# A minibinder against a DUF1488 domain

The target was a DUF1488 domain-containing protein from Burkholderiaceae: MEDSLLLEGNGYYCHCSVFEVKPGAWEASVLFERKSDHATGKTLIDGKRHKLSATFASRDEAMQAVSKYALDHAARDDTGL

The starting design was a 78-residue minibinder: NNNGVIRYARIKDDRGDTYPVAFKVVYVGGRIYLIADVDLPKDRVVRARVRISESEVTLPSILAILKDVVNEVVRRFQ

Modelled complex:
Amino acid sequence: MEDSLLLEGNGYYCHCSVFEVKPGAWEASVLFERKSDHATGKTLIDGKRHKLSATFASRDEAMQAVSKYALDHAARDDTGL
Amino acid sequence: NNNGVIRYARIKDDRGDTYPVAFKVVYVGGRIYLIADVDLPKDRVVRARVRISESEVTLPSILAILKDVVNEVVRRFQ
Repeated sequence: MEDSLLLEGNGYYCHCSVFEVKPGAWEASVLFERKSDHATGKTLIDGKRHKLSATFASRDEAMQAVSKYALDHAARDDTGL
Repeated sequence: NNNGVIRYARIKDDRGDTYPVAFKVVYVGGRIYLIADVDLPKDRVVRARVRISESEVTLPSILAILKDVVNEVVRRFQ
């Protein structure tokens, strides 16, 4: 089962996702997109996915980690976009 | 259903390279959209939003549209 959260920061949308790869082991990723691409009505939106290397014992821990990661990287323009 | 179930396909471009695509059909304001995330190398993802007709809400039609999407994505983003 997948869980997701949309965050915004520094002109980015951050689509955070967590997923349980096995019982008690969660992984997390974030897909960054530029908000300006959405505002200009583009039909193709460029994005960059970052997968966190860690695994987490719970969904909440995974979501907290990727949420912090996403906002920190967006704030530094360290998204790869 | 305004927020369709996410489905997955592997779509071959005209050059023979294959790309994973996650897609769904959504209904918004009486319009029908195909939303597709095309995975490219180096963790790049291009999201396409394509307006489609009711007659195109079939797997064969969607797969054909995804092929056109993948070819355009490869042309513009590779």

## The site

The site centered on target residues 43 to 49, where T43 and L44 lay in a loop that led into a strand running from I45 to R49. Target L31 and E33 lay nearby, also in strand structure. The binder's strand 4 paired with this stretch through backbone hydrogen bonds, while its helix 1 lay against target L44. Binder D39 and R44 formed salt bridges with target R49 and D46, respectively.

Every structure and every verdict on binding here came from prediction, and none from measurement. Each candidate was built from the best design so far, called the parent sequence, and compared with it. Residues belong to the binder unless marked as the target's.

## Strand 4 and the helix around target L44

The first candidate was K42→Y + R44→A + R47→A + E72→A. K42 had made a backbone hydrogen bond to target K48, R44 the salt bridge with target D46, and R47 a backbone pairing with target I45, while E72 had rested on target L44. In the prediction, the set seemed strongly unfavorable to binding. No reliable pose emerged. Alanine cannot form a salt bridge, which may have mattered at 44, but the substitutions could not be judged separately.

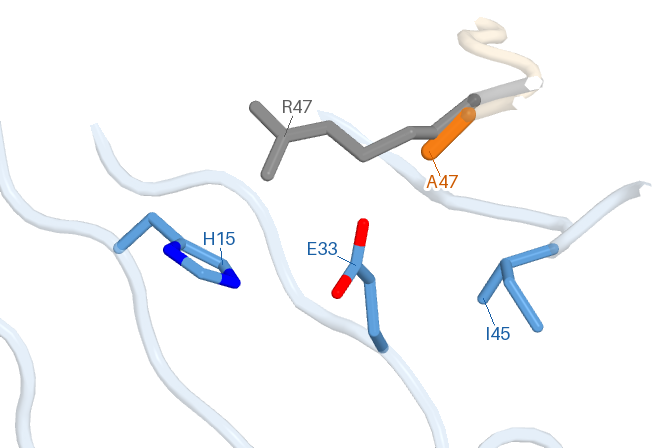
R47→A near target H15, E33 and I45, with the old side chain gray, the new one orange and target residues blue. Dashes in these pictures mark polar contacts in a single prediction; some don't hold up in repeat predictions, and the text doesn't count them.

V46→W + R47→L altered adjacent strand 4 positions. V46 had packed against target L44, and R47 had paired with target I45. Following these substitutions, the complex was predicted to be far less stable, and its geometry was uncertain. Tryptophan is much larger than valine and may have crowded target L44.

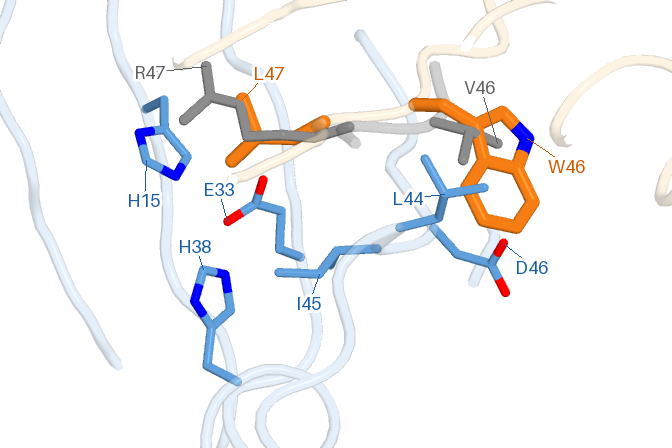
R47→L and V46→W with target H15, E33, H38, L44, I45 and D46.

In A48→L + R76→L, the alanine had only grazed target T43 and L44, and the helix arginine had lain against target L44. Carrying both leucines, the binder was expected to bind much worse than the parent sequence. It could not be placed with confidence. A light contact need not mean spare room, and position 48 may have been too tight for leucine.

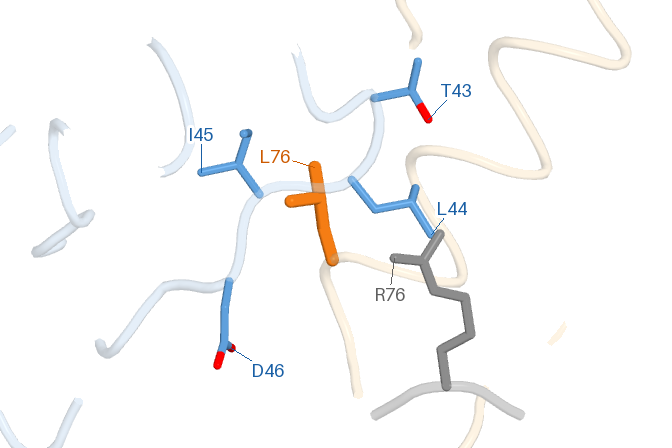
R76→L, overlaid on the parent's pose, with target T43, L44, I45 and D46.

D39→W + R44→Y + V46→R + R49→H replaced both salt-bridging residues, the valine on target L44, and an arginine whose backbone had bonded to target T43. With these applied, modelled contact with the target weakened greatly. No dependable arrangement was found. Removing the charge pairs while putting a charge beside a leucine was a plausible cause.

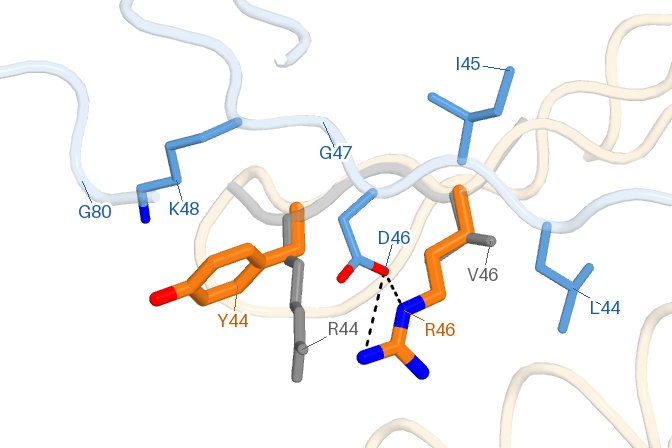
V46→R and R44→Y with target L44, I45, D46, G47, K48 and G80.

V46→F + R47→T + E72→V + R76→Y changed the residue paired with target I45, at 47, along with side chains that had surrounded target L44. Benchmarked against the parent sequence, this candidate ranked far lower for predicted binding. Its pose was unresolved. Aromatic rings can cover a leucine well, but here they may have needed more space than the paired strands allowed.

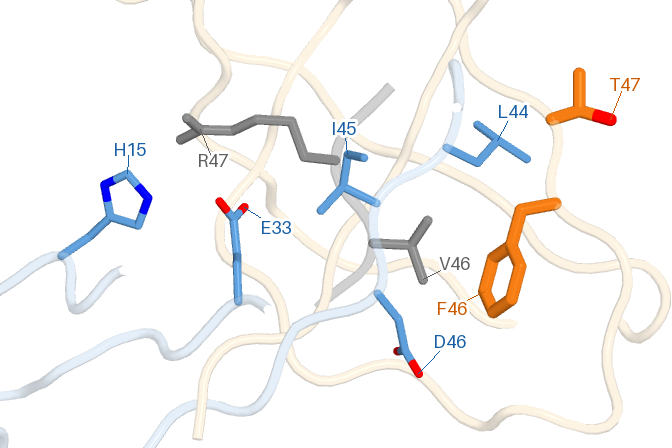
R47→T and V46→F, overlaid on the parent's pose, with target H15, E33, L44, I45 and D46.

V46→L + F77→H again concerned target L44, which both old residues had touched, with F77 also reaching target D46. The pair appeared unfavorable to predicted binding, though less severely than the earlier sets. Again there was no trustworthy pose. Leucine favors strands less than valine does, and histidine is more polar than phenylalanine, so either could have loosened the packing. The starting design remained the parent sequence.

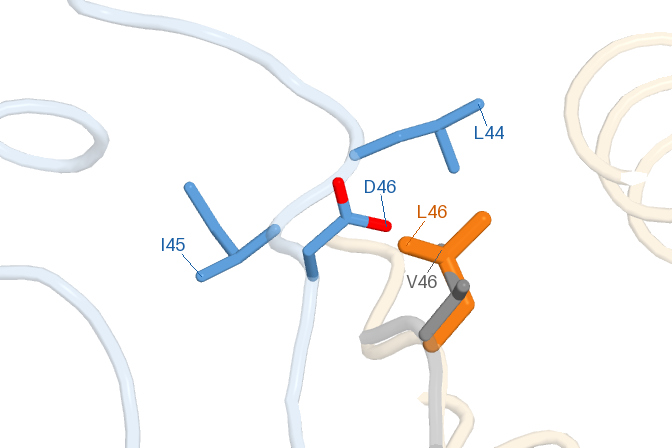
V46→L with target L44, I45 and D46.

## The paired strands and their flanking side chains

R47→S + R76→E replaced the arginine paired with target I45 and the arginine lying on target L44. Following this change, the modelled complex was far more stable, and the candidate became the parent sequence. S47 kept the backbone pairing and added a hydrogen bond to target E33, while E76 only brushed target L44. A short hydroxyl side chain probably suited the nearby carboxylate without disturbing the strands. The new bond was the most visible explanation, although the charge reversal at 76 may have shared the credit.

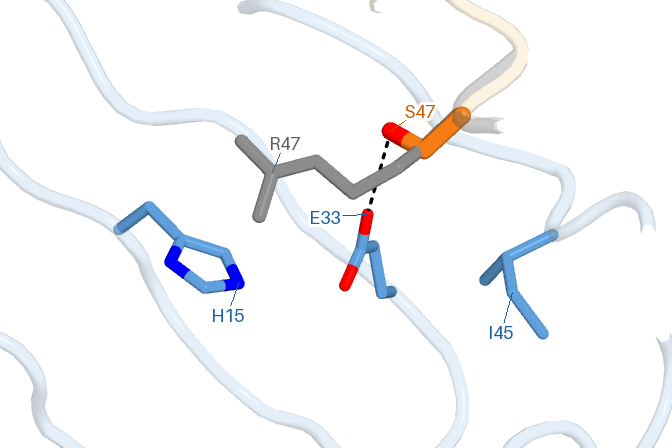
R47→S with target H15, E33 and I45.

D43→N + S47→Q + E72→F + F77→G came next. D43 had paired with and packed against target R49, S47 had bonded to target E33 and I45, and both helix residues had touched target L44. Carrying this set, the binder was predicted to bind far worse than its parent. No credible pose resulted. Glutamine can donate a hydrogen bond but reaches farther than serine, and glycine gave up the ring at 77 entirely, so several causes were possible.

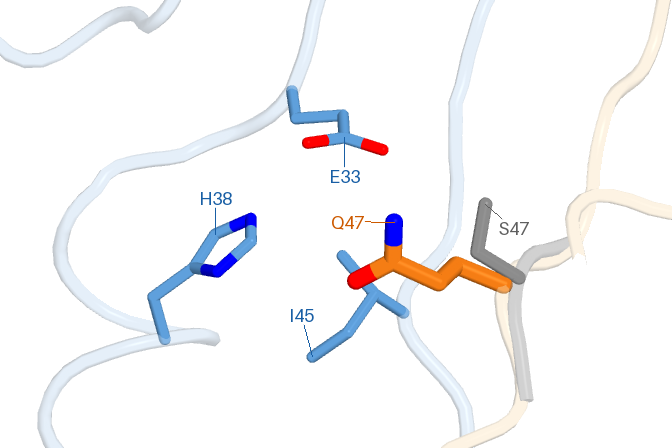
S47→Q with target E33, H38 and I45.

V46→I + V73→Y enlarged two valines that had met target L44, one from the strand and one from the helix. When both were applied, predicted contact with the target weakened sharply. The placement of the binder became uncertain. Isoleucine adds only one carbon, which made the tyrosine the likelier source of crowding, but neither was tested alone.

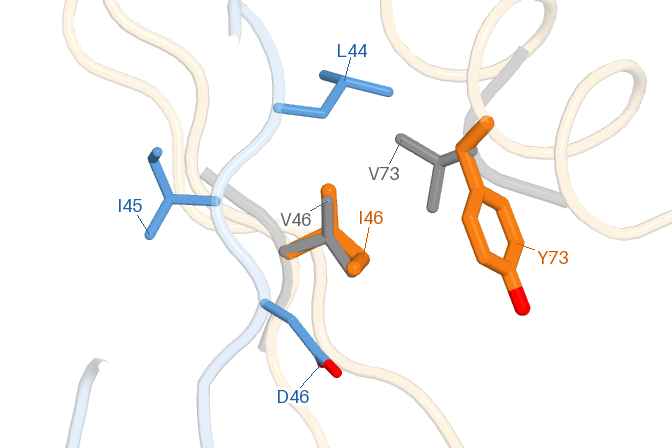
V46→I and V73→Y with target L44, I45 and D46.

S47→I + F77→R removed the hydroxyl bonded to target E33 and the ring lying on target L44 and D46. Set against the parent sequence, the candidate ranked far lower in computed binding. I47 kept the backbone pairing and packed against target L31 and I45, but R77 found no lasting partner. Elsewhere, V45 gained packing against target G47, and binder R49 formed a salt bridge with target E33. These additions apparently did not repay the loss of the serine's hydrogen bond and the ring's packing.

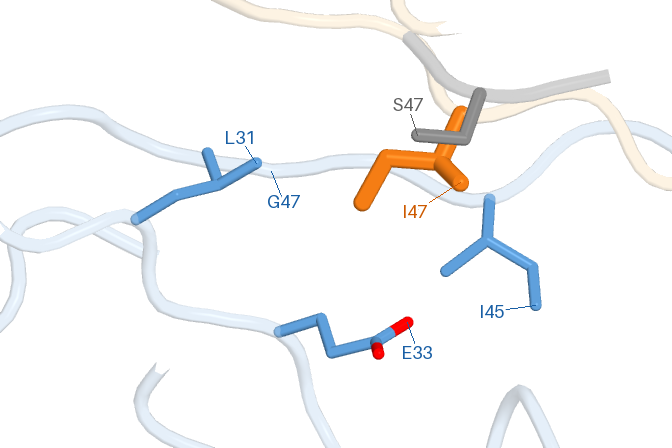
S47→I with target L31, E33, I45 and G47.

K42→S + R44→N + A48→H + R49→N altered both ends of the paired segment. K42 and R44 had engaged target K48 and D46, respectively. A48 had skimmed target T43 and L44, and binder R49 by now barely reached target T43. The combination seemed highly unfavorable to modelled binding and gave no reliable pose. Asparagine lacks the charge to bridge to target D46, and histidine may have been too bulky at 48.

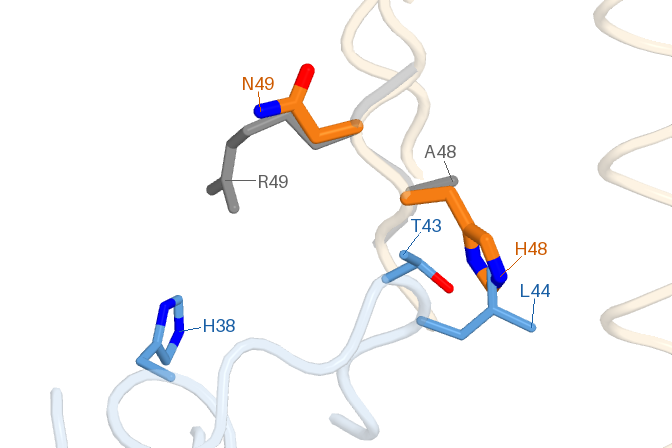
R49→N and A48→H, overlaid on the parent's pose, with target H38, T43 and L44.

D43→E + V45→F + R49→Y + E72→H included a central residue, V45, which had packed against target L31 and R49 and paired with target G47. D43 had also held target R49, binder R49 had grazed target T43, and E72 had touched target L44. After these substitutions, the complex was computed to be much less stable, with no settled geometry. A ring at 45 might have pushed the strands apart, though the other changes clouded that reading.

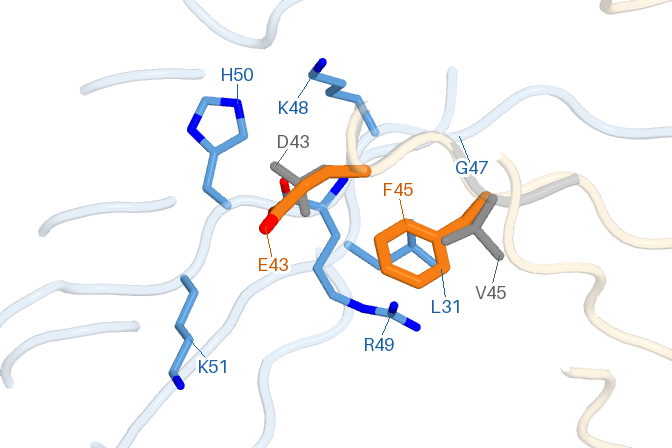
V45→F and D43→E, overlaid on the parent's pose, with target L31, G47, K48, R49, H50 and K51.

S47→F + F77→K returned to the serine bonded to target E33 and I45 and the phenylalanine over target L44 and D46. With this pair, the binder was expected to bind far worse than the parent sequence. It had no dependable pose. As with S47→I + F77→R, a hydrogen-bond donor became nonpolar and a nonpolar ring became charged, probably mismatching one or both surroundings.

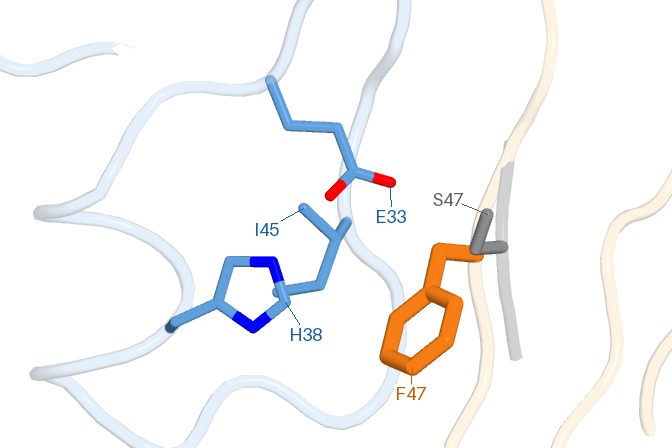
S47→F with target E33, H38 and I45.

D43→E + R44→K + V46→W + F77→Y changed residues that had contacted target R49, D46, L44, and both L44 and D46, respectively. With the set in place, contact with the target was predicted to weaken greatly. The binder's position was left in doubt. Three substitutions were conservative, so suspicion fell on tryptophan, which had also appeared in an earlier losing candidate. Even so, lysine does not reproduce arginine's salt-bridge geometry. The parent sequence still carried only R47→S + R76→E.

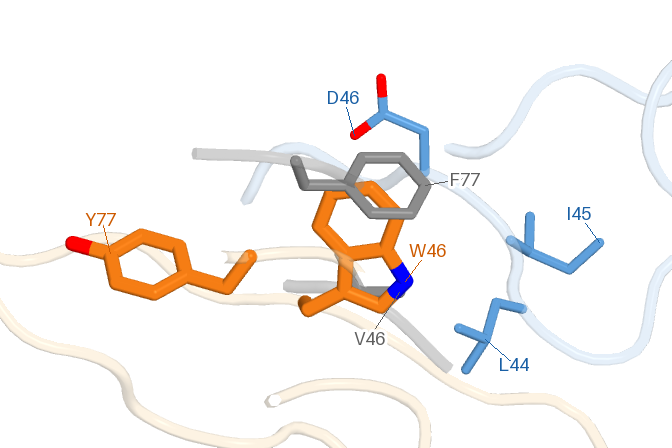
V46→W and F77→Y with target L44, I45 and D46.

## Strand 3, helix 1 and the rim of the interface

In D37→W + D39→E + R51→P + S53→R, only D39 had made a steady contact, its salt bridge with target R49. Benchmarked against the parent sequence, this candidate ranked higher for predicted binding, and all four substitutions were carried forward. E39 preserved the salt bridge, W37 lightly touched target L31, and P51 and R53 had no steady contact with the target. Glutamate's longer reach or a little extra cover over the leucine may have helped, but the contacts did not clearly explain the gain.

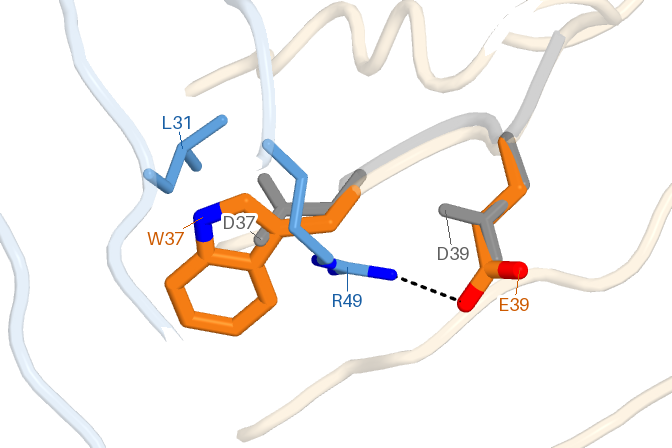
D39→E and D37→W with target L31 and R49.

L59→E + E72→A lay within helix 1, where L59 had had no steady target contact and E72 had rested on target L44. It seemed that the pair was favorable to predicted binding, and this candidate became the parent sequence. E59 remained out of contact, A72 scarcely reached target L44, and D43 lost its packing against target R49. The contacts therefore did not account for the improvement. Alanine favors helices, so an effect on the binder's own fold was one possibility.

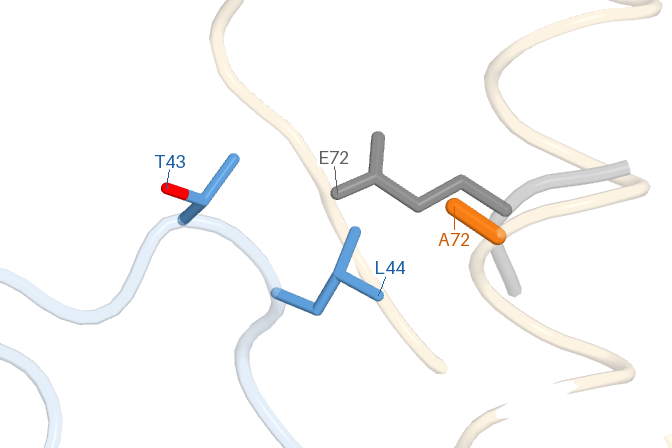
E72→A with target T43 and L44.

A72→I + F77→I replaced the alanine just grazing target L44 and the ring packed against target L44 and D46. Following these substitutions, the predicted complex was far less stable. I72 still barely met target L44, and I77 lost steady contact with the target, although D43 regained its packing against target R49. Hydrophobicity alone was apparently insufficient at 77, where the ring's reach and flat shape probably mattered.

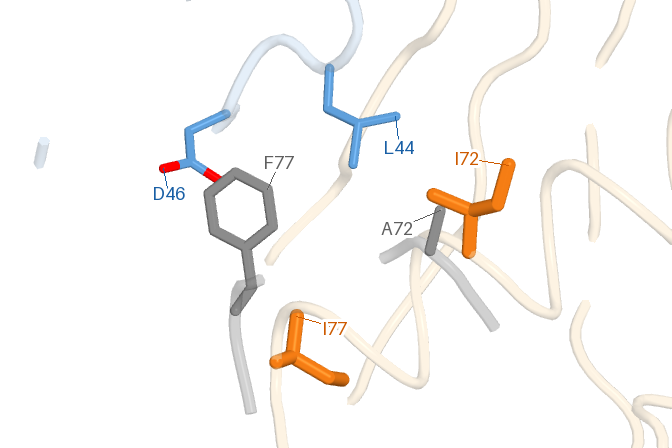
F77→I and A72→I with target L44 and D46.

R44→L + E76→V exchanged the arginine bridging to target D46 and a glutamate that, in this parent, lay against target L44. Carrying them, the binder was modelled as binding much worse, and no reliable pose was obtained. Leucine could not offer the aspartate a countercharge, and valine is a poor helix former, so either might have been responsible.

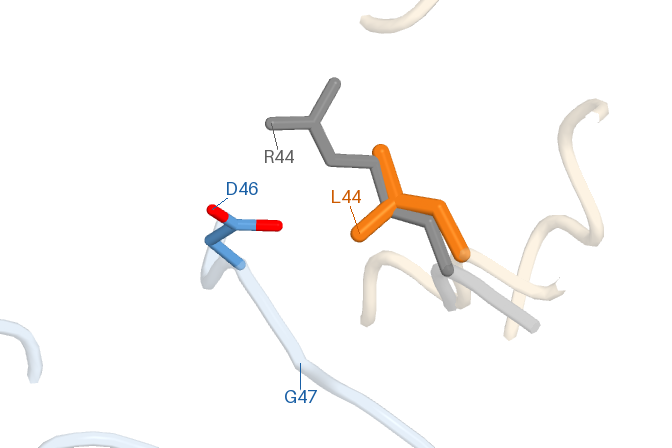
R44→L, overlaid on the parent's pose, with target D46 and G47.

K42→L + A48→W changed the lysine with a backbone hydrogen bond to target K48 and the alanine skimming target T43 and L44. When they were applied, computed contact with the target weakened sharply, leaving the pose undetermined. Like leucine and histidine before it, tryptophan may have been too large for position 48, though the loop substitution could also have contributed.

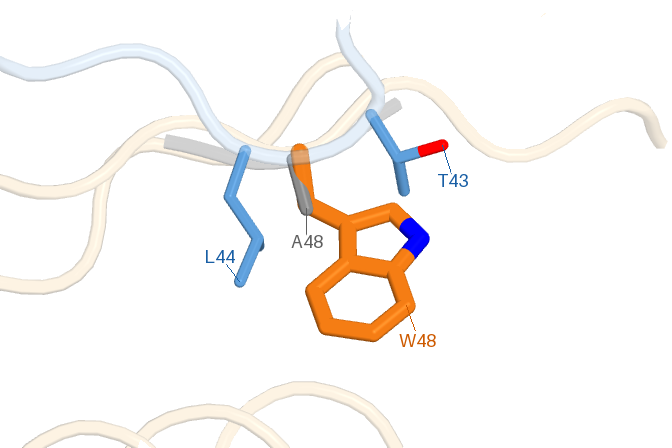
A48→W with target T43 and L44.

## What the target wants

The best design overall was the candidate that introduced L59→E + E72→A: NNNGVIRYARIKDDRGDTYPVAFKVVYVGGRIYLIAWVELPKDRVVSARVPIRESEVTEPSILAILKDVVNAVVREFQ

Relative to the start, it carried D37→W + D39→E + R47→S + R51→P + S53→R + L59→E + E72→A + R76→E. Its predicted binding was far better, and its interface was modelled with confidence.

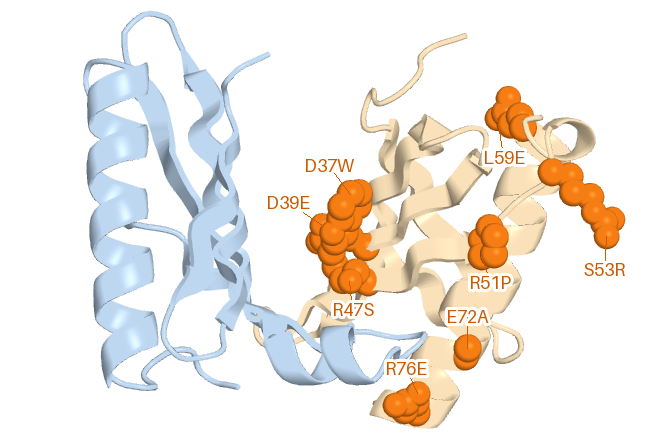
The whole final complex, with the target pale blue, the binder pale orange and the side chains that differ from the start as orange spheres.

The predictions favored a binder that paired with the target's backbone, with D43, V45 and S47 opposite target R49, G47 and I45, and a backbone bond from K42 to target K48. Along this segment they favored compact side chains: valine at 45 against target L31 and R49, serine at 47 to hydrogen-bond with target E33, and alanine at 48. Complementary charges flanked the pairing, with an acid at 39 for target R49 and arginine at 44 for target D46.

Target L44 was best enclosed by V46, V73, E76 and the ring of F77, while alanine sufficed at 72. The predictions argued against larger side chains at 45, 46, 48 and 73, against replacing R44 or F77, and against trading S47 for something longer or nonpolar. Because every candidate combined substitutions, these preferences were inferences from patterns, firmest at repeatedly varied positions such as 44, 46 and 77.